# Redesigning a minibinder for a J domain-containing protein

The target is a J domain-containing protein from Gammaproteobacteria.

Target sequence: MKISEISSLDDIQEYKKASNLRDDIQKLIFPLKTEASSDEELLSIVEFLKVKWLGFKEGPFVSRQAEFIYYLSQLEGKQRNRAIGITDEHYEDTTIARKWYKEVSQLVHPDKGGDATAFNVLRKLYEVMVDVKEDEDE

Starting binder: QSEAEKAIEELKKYKLHIDENGEGGIPYDPSLSPLENLKKYKENLESGKYPKPPEFAEFLIIVLEFLIKKLQ

Here is the predicted structure of the unmutated complex.
């Protein structure tokens, strides 16, 4: 069980069968420190971390490149958009959209060791943000 | 008020605070000063040697920078 999967006191008891939850939280949050000791206090911290950092997970990904390839190729909709850093401003300001597109392209473009499927999804999202020529006849 | 100061103040509600001695990081090298250990930990987060979710890693780096500046 990962810390990000904890949502109840029962989950804490299951976690404790294999690991020391408090110590694992301490390792995860350094340079932060907790005075929490009860299961209820530990649950509160876990829920805070999950809320504070949308999509919080202990890192299963070996790199930011692998992470973004996963998000673009395996997720869709609002969850995907949040995971790759899309906000309403991307649809309102082409400078913001262009900067974001350039940054994510460095992660997922096949020429950078990325993935063609992920890059195609990225490009389509960008085209919607900037209303690129697919809707314009010249 | 800095982004780190806002984050630190919010953390107090959850019995969370900065480890001002900087000794809780793992691994910890007792042959280095607390300040040197903090800098090393920050470098290892930045390089991905200590994997964290990206937004969480960015937050921890901000806190480390604040603590490093305070301890200098």
């Amino acid at each position: 069980m990962k810390i990000s999967e904890i949502s109840s006191l029962d989950d804490i008891q299951e976690y404790k069968k294999a690991s020391n939850l408090r110590d694992d939280i301490q390792k995860l949050i350094f340079p932060l420190k907790t005075e929490a000791s009860s299961d209820e206090e530990l649950l509160s911290i876990v829920e805070f971390l999950k809320v504070k950092w949308l999509g919080f997970k202990e890192g299963p990904f070996v790199s930011r490149q692998a992470e973004f390839i996963y998000y673009l190729s395996q997720l869709e909709g609002k969850q995907r958009n949040r995971a790759i850093g899309i906000t309403d401003e991307h649809y309102e300001d082409t400078t913001i959209a262009r900067k974001w597109y350039k940054e994510v392209s460095q992660l997922v473009h096949p020429d950078k060791g990325g993935d063609a499927t992920a890059f195609n999804v990225l490009r389509k999202l960008y085209e919607v943000m900037v209303d690129v020529k697919e809707d314009e006849d010249e | 008020q800095s982004e780190a100061e806002k984050a630190i103040e919010e953390l107090k509600k959850y019995k969370l605070h900065i480890d001002e001695n900087g000794e809780g990081g793992i691994p910890y090298d007792p042959s280095l000063s607390p300040l040197e250990n903090l800098k090393k930990y920050k470098e290892n987060l930045e390089s991905g040697k200590y994997p964290k979710p990206p937004e969480f890693a960015e937050f921890l780096i901000i806190v480390l920078e604040f603590l490093i500046k305070k301890l200098q």

Every structure here is computed, and every verdict on binding comes from a prediction of the interface, not a measurement.

## 1. What happens when the binder has isoleucine in place of Lys15 and phenylalanine in place of Tyr41?

The variant is predicted to bind more weakly, so the starting design remains the parent, the design on which the next step builds. A loop loses a positive charge and helix 2 loses a hydroxyl. Neither design is placed reliably on the target, so contacts cannot explain the drop.

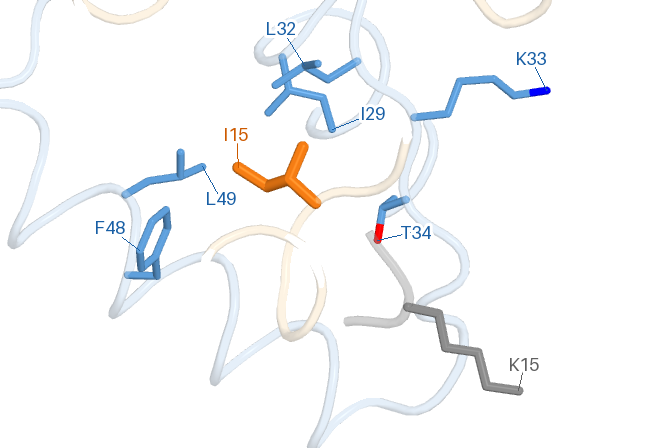
Isoleucine (orange) in place of Lys15 (gray), with the parent laid onto the new pose and target residues, including Leu32, Thr34 and Phe48, in blue. Each close-up shows one of several predicted models, with close polar atoms joined by dashes; the text goes by what most predictions agree on, which may be fewer bonds.

## 2. What about leucine in place of Lys52 and tyrosine in place of Leu60?

Predicted binding is weaker. The binder trades a loop charge for a hydrophobic side chain and gains an aromatic ring on helix 3. Its position on the target stays uncertain, and neither substitution is kept.

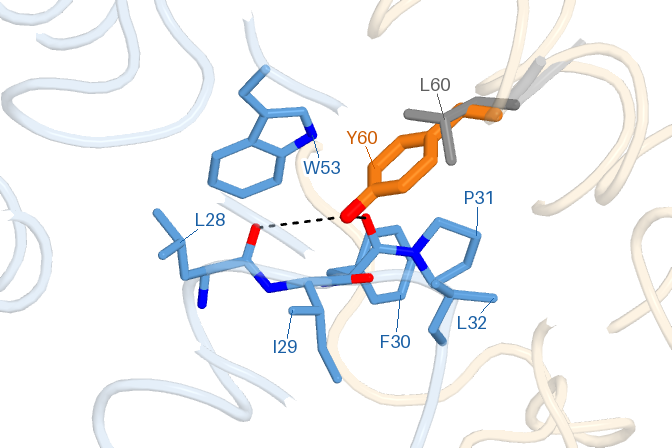
Tyrosine in place of Leu60, overlaid with the parent near the target's Phe30, Pro31 and Trp53.

## 3. How does serine in place of Leu16 fare?

This design is predicted to bind more weakly than the parent. Small, polar serine leaves the binder's loop less hydrophobic surface to bury, though without a trustworthy pose that is only a possible reason.

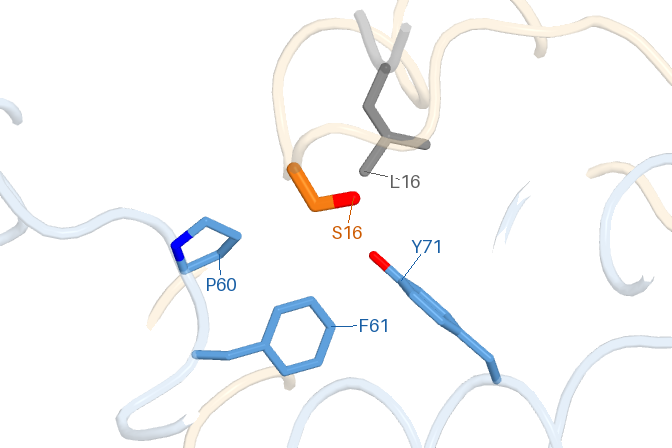
Serine in place of Leu16, overlaid with the parent beside the target's Pro60, Phe61 and Tyr71.

## 4. What comes of arginine in place of Glu10 and tryptophan in place of Leu60?

The pair weakens predicted binding and is dropped. It reverses a charge on the binder's helix 1 and adds bulk to helix 3, still with no dependable pose. Both aromatic replacements for Leu60 have accompanied a decline, but neither comes alone.

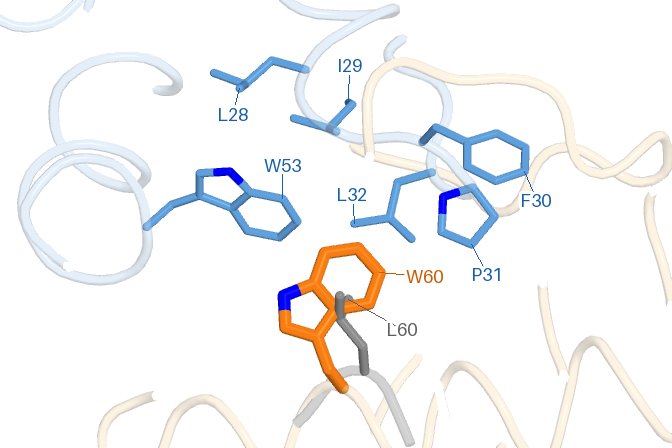
Tryptophan in place of Leu60, near the target's Phe30, Leu32 and Trp53.

## 5. What do tyrosine in place of His17 and phenylalanine in place of Leu64 do?

Predicted binding is about the same, and the parent stays. Larger aromatic side chains in the binder's loop and helix 3 leave its placement unresolved.

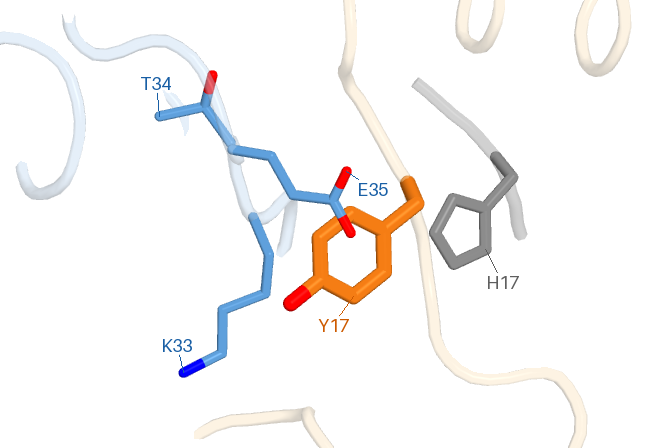
Tyrosine in place of His17, overlaid with the parent beside the target's Lys33, Thr34 and Glu35.

## 6. What is the effect of isoleucine in place of Leu11?

The binder is predicted to bind more weakly, so leucine stays. Isoleucine is the same size but branches closer to the backbone, which may suit helix 1 less well. There are no reliable contacts to check that idea against.

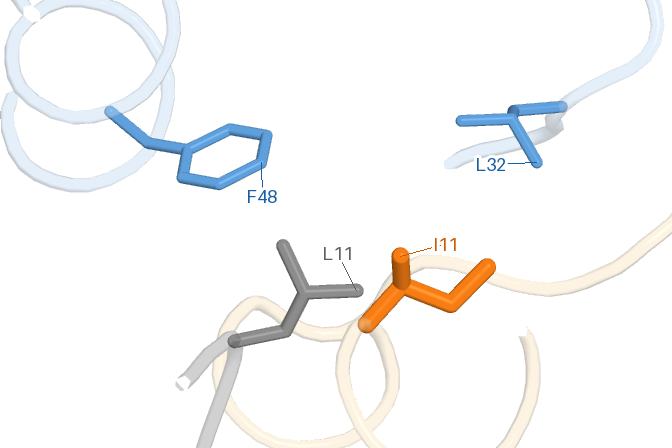
Isoleucine in place of Leu11, with the target's Leu32 and Phe48.

## 7. What about phenylalanine in place of Gly25 and glutamine in place of Ile26?

Predicted binding is stronger, and this design becomes the parent. The binder now has a credible pose, with its Phe25 against the target's Pro31 and its Gln26 against the target's Phe30.

Aromatic rings often stack well on proline, and glycine has no side chain to offer. Glutamine can lie along a phenyl ring while keeping its polar tip in water. Replacing glycine may also steady this binder loop. Because the substitutions arrive together, neither can take the credit alone.

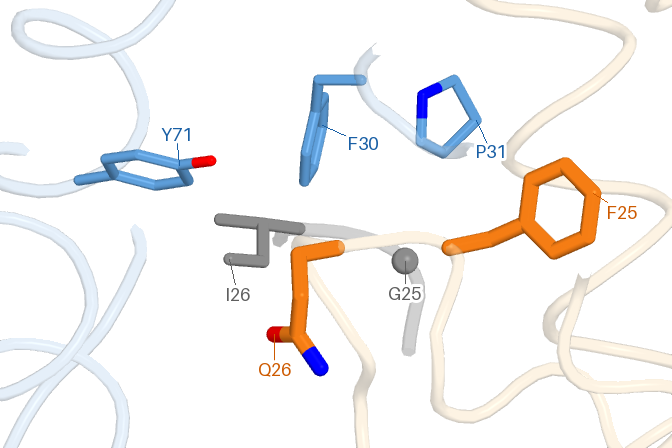
Phenylalanine in place of Gly25 and glutamine in place of Ile26, overlaid with the parent near the target's Phe30, Pro31 and Tyr71.

## 8. How do leucine in place of Lys49 and isoleucine in place of Phe56 fare?

The variant is predicted to bind more weakly and is set aside. The binder's loop position 49 makes no lasting contact with either side chain. On helix 3, however, Phe56 rests against the target's Ile29, Phe30, Leu32 and Trp53, and isoleucine reaches only Trp53.

The pose shifts and other contacts form, including the binder's Tyr50 and Lys52 against the target's Phe30. These apparently do not make up for a broad ring spanning the hydrophobic patch.

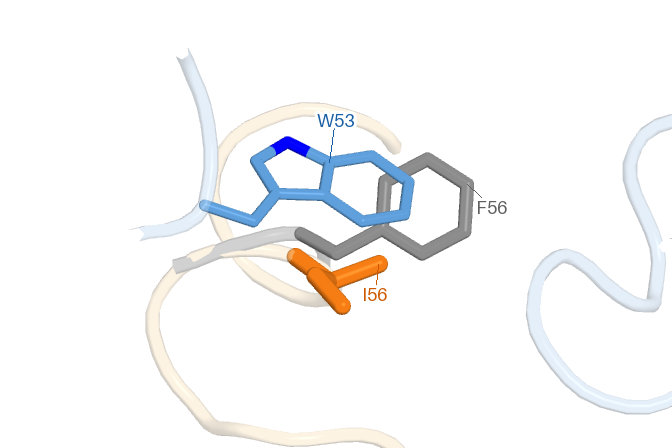
Isoleucine in place of Phe56, overlaid with the parent next to the target's Trp53.

## 9. What does glutamate in place of Pro27 do?

This design is predicted to bind much more tightly and takes over as the parent. Neither proline nor glutamate holds a steady contact from this loop position, so the effect appears indirect.

The binder settles differently: its Ile18 and Leu45 now meet the target's Pro31, and its Phe25 meets the target's Phe30. Meanwhile, its Gln26, Phe56 and Leu60 leave the target's Phe30, Ile29 and Pro31, respectively. Proline restricts the backbone, so removing it may let the loop fit better, although the added charge could also matter.

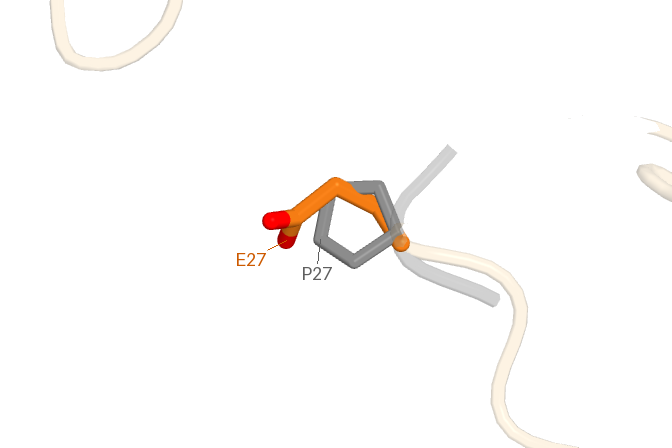
Glutamate in place of Pro27, overlaid with the parent, with no target residue close enough to draw.

## 10. What happens with arginine in place of Glu10 and aspartate in place of Ser47?

Predicted binding is weaker, and the parent stands. The binder's Glu10 lies against the target's Phe48 and forms a salt bridge with the target's Lys52. Arginine keeps the ring contact but brings a positive charge close to that lysine, making repulsion a plausible cause.

The binder's position 47, on helix 2, has no steady contact either way. The pose also moves, separating the binder's Pro53 from the target's Trp53.

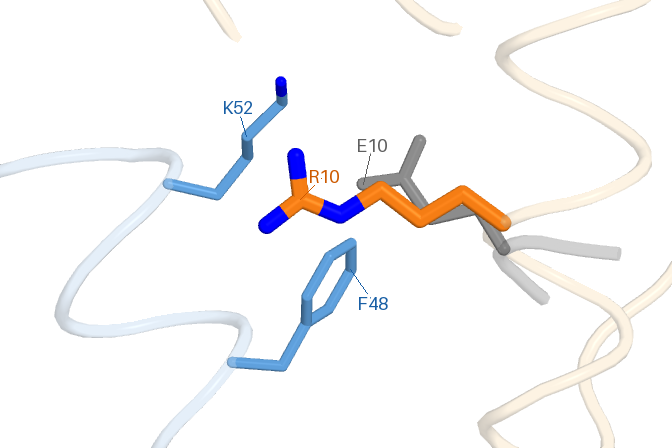
Arginine in place of Glu10, with the target's Phe48 and Lys52.

## 11. What is the effect of asparagine in place of Lys52?

The design is predicted to bind much more weakly, so lysine stays. From its loop, the binder's Lys52 hydrogen-bonds to the backbone of the target's Leu28 and Phe30 and lies along the target's Ile29 and Trp53. Asparagine preserves the hydrogen bonds but loses the packing.

This suggests that lysine's long hydrocarbon stem matters here. As the pose shifts, the binder's Ile18 also leaves the target's Pro31, and the binder's Phe56 leaves the target's Leu32.

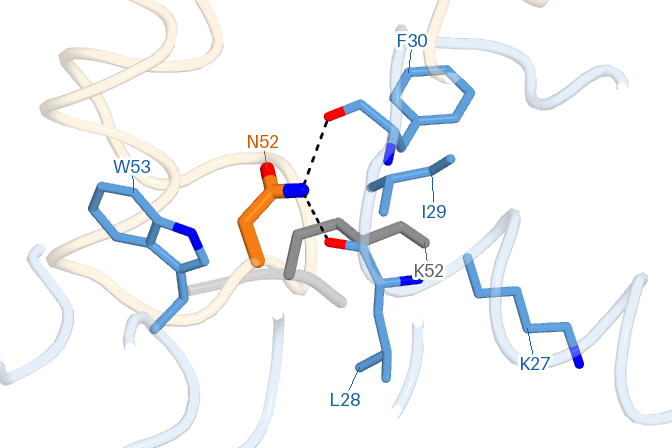
Asparagine in place of the binder's Lys52, near the target's Leu28, Ile29, Phe30 and Trp53.

## 12. What comes of methionine in place of Lys15 and glutamate in place of Asp19?

Predicted binding is far weaker, and both loop substitutions are discarded. The binder's Lys15 nestles against the target's Glu35, Ala36 and Glu41, forming a salt bridge with the last. Methionine keeps the backbone hydrogen bond to the target's Glu35 and adds one to Thr34, but of those packing partners retains only Ala36.

Losing a positive charge beside acidic residues is a likely cost. It is not isolated, though: the binder's position 19 also loses a glancing contact with the target's Lys33, and the pose changes.

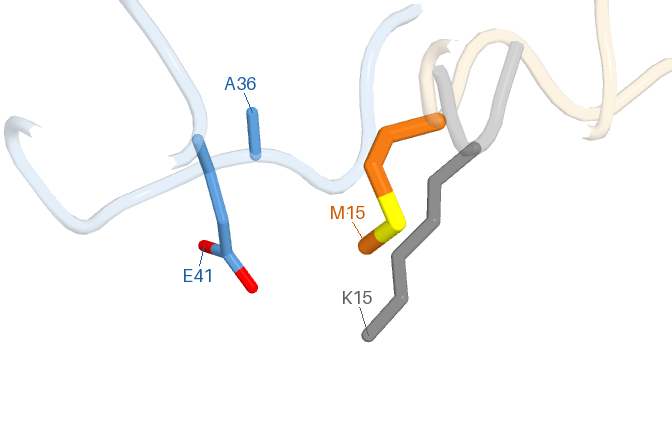
Methionine in place of Lys15, overlaid with the parent beside the target's Ala36 and Glu41.

## 13. What about phenylalanine in place of Leu16 and tryptophan in place of Tyr41?

This variant is predicted to bind far more weakly and is not kept. The binder's Leu16 fits against the target's Thr34, Ile45 and Phe48. Phenylalanine gives up Thr34 and additionally reaches the target's Ile29 and Leu32. On helix 2, tryptophan meets the target's Pro31 just as tyrosine does.

The binder shifts, and its Ile18 and Phe25 come away from the target's Pro31 and Phe30, respectively. Extra bulk at either position may disturb the surrounding fit even while making new contacts.

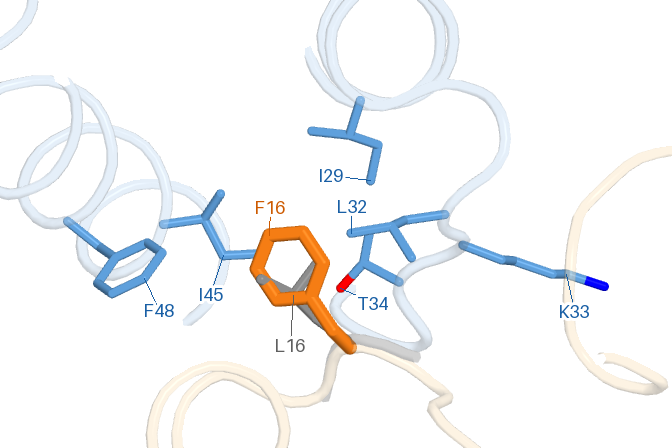
Phenylalanine in place of Leu16, among the target's Ile29, Leu32, Ile45 and Phe48.

## 14. How do tyrosine in place of His17 and aspartate in place of Gly24 fare?

Together they weaken predicted binding, leaving the parent unchanged. Tyrosine keeps histidine's backbone hydrogen bond with the target's Lys33 and its packing against Lys33 and Glu35, and adds the target's Thr34. The binder's Gly24 only grazes that lysine, whereas aspartate sits against the target's Phe30.

In the altered pose, the binder's Phe25 loses the target's Phe30 and Pro31. A carboxylate against a hydrophobic ring may be unfavorable, but the contacts do not settle which substitution is responsible.

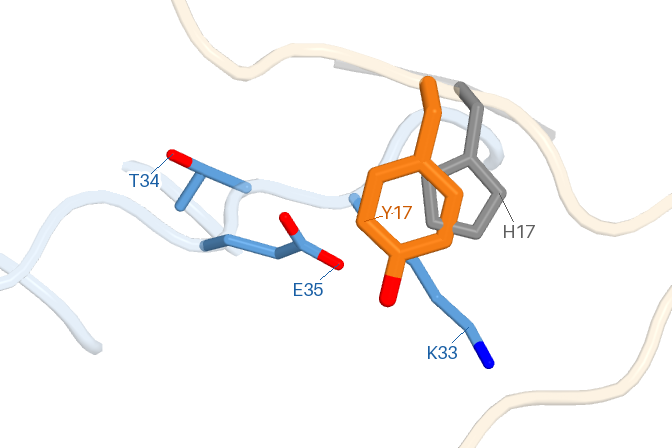
Tyrosine in place of His17, overlaid with the parent along the target's Lys33, Thr34 and Glu35.

## 15. What do alanine in place of Asp19 and asparagine in place of Ser47 do?

The design is predicted to bind more weakly, and neither is carried forward. The binder's position 19 still just brushes the target's Lys33, and its position 47 still has no steady partner. The binder's Phe25 even gains the target's Leu32 and Lys33, so the contacts do not explain this result.

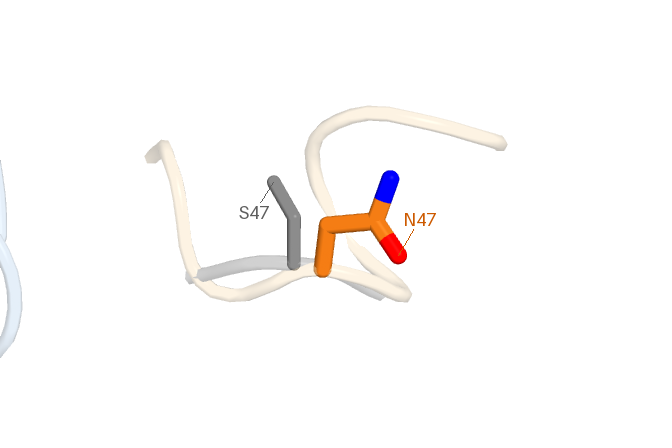
Asparagine in place of Ser47, overlaid with the parent, with no target residue near enough to show.

## 16. What happens with leucine in place of Tyr14?

Predicted binding is essentially unchanged, and the parent is retained. Both side chains reach from helix 1 to the target's Ser44 and Phe48, suggesting that this position needs neither a ring nor a hydroxyl.

A shift in pose breaks the salt bridge between the binder's Glu10 and the target's Lys52, so that pairing may be dispensable too.

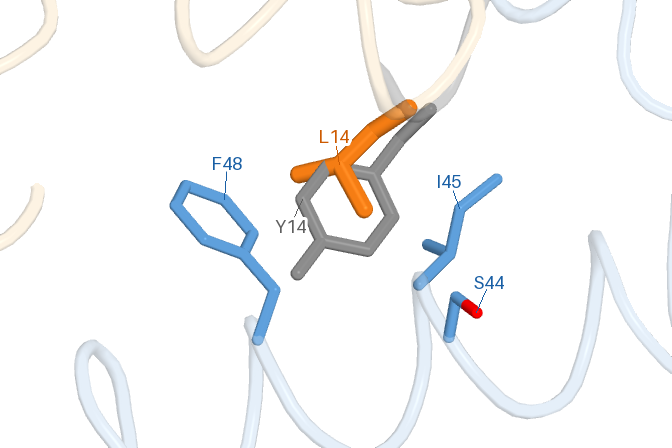
Leucine in place of Tyr14, overlaid with the parent near the target's Ser44, Ile45 and Phe48.

## 17. What comes of alanine in place of Gly24 and tyrosine in place of Phe59?

The variant is predicted to bind more tightly, and both substitutions are kept. Where glycine skims the target's Lys33, alanine sets its methyl group against the target's Pro31. On helix 3, Phe59 hardly reaches the target's Phe48 and Lys52, while tyrosine rests against both.

Nearby, the binder's Phe25 moves from the target's Phe30 and Pro31 to the target's Gln26 and Lys27, and the binder's own Gln26 returns to the target's Phe30. A small nonpolar group may suit position 24 better than aspartate does, and tyrosine's polar tip may be comfortable near lysine. Their separate contributions are unknown.

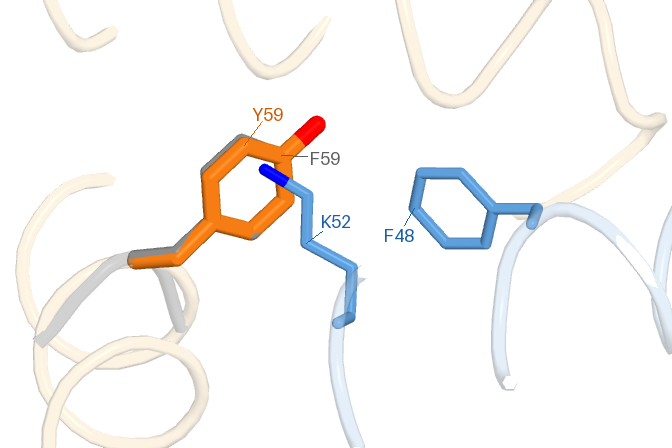
Tyrosine in place of Phe59, with the target's Phe48 and Lys52.

## What this target wants from a binder

The design from step 17 is the best overall. It has a confidently modelled interface and is predicted to bind much more tightly than the start, carrying Ala24, Phe25, Gln26, Glu27 and Tyr59 as its new residues.

Final binder: QSEAEKAIEELKKYKLHIDENGEAFQEYDPSLSPLENLKKYKENLESGKYPKPPEFAEYLIIVLEFLIKKLQ

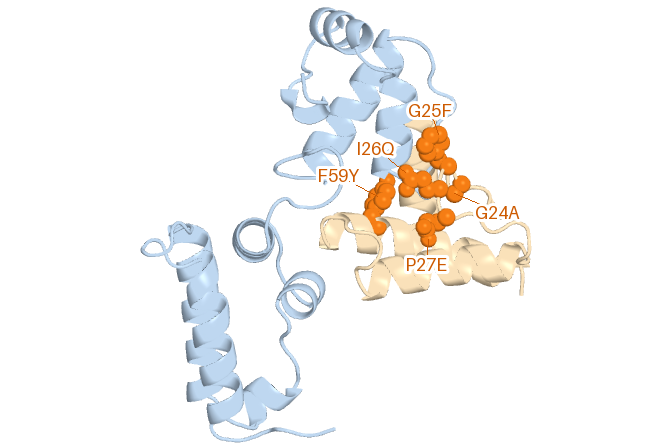
The final complex, with the target in pale blue, the binder in pale orange and the side chains that differ from the start as orange spheres.

The predictions favor hydrophobic cover for the target's Leu32, Phe48 and Trp53, supplied by the binder's Leu11, Leu16, Pro53, Phe56, Tyr59 and Leu60. They point to a broad ring at binder position 56 and a leucine-sized side chain at 16, while 14 accepts tyrosine or leucine.

Along the target's loop, they favor backbone hydrogen bonds from the binder's Lys15 and His17 to the target's Glu35 and Lys33, respectively. Lysine appears useful at binder position 15 for its charge, which pairs with the target's Glu41, and at 52 for its length, which combines a hydrogen bond with packing against the target's Trp53. Around the target's Phe30 and Pro31, the preferred binder loop has a small nonpolar residue at 24, phenylalanine and glutamine at 25 and 26, and glutamate rather than proline at 27, the clearest single gain.

The predictions argue most directly against shortening the binder's Lys52 to asparagine. More tentatively, since those substitutions come in pairs, they also disfavor removing the charge at binder position 15, shrinking 56, enlarging 16 and 41 together, or placing a positive charge beside the target's Lys52.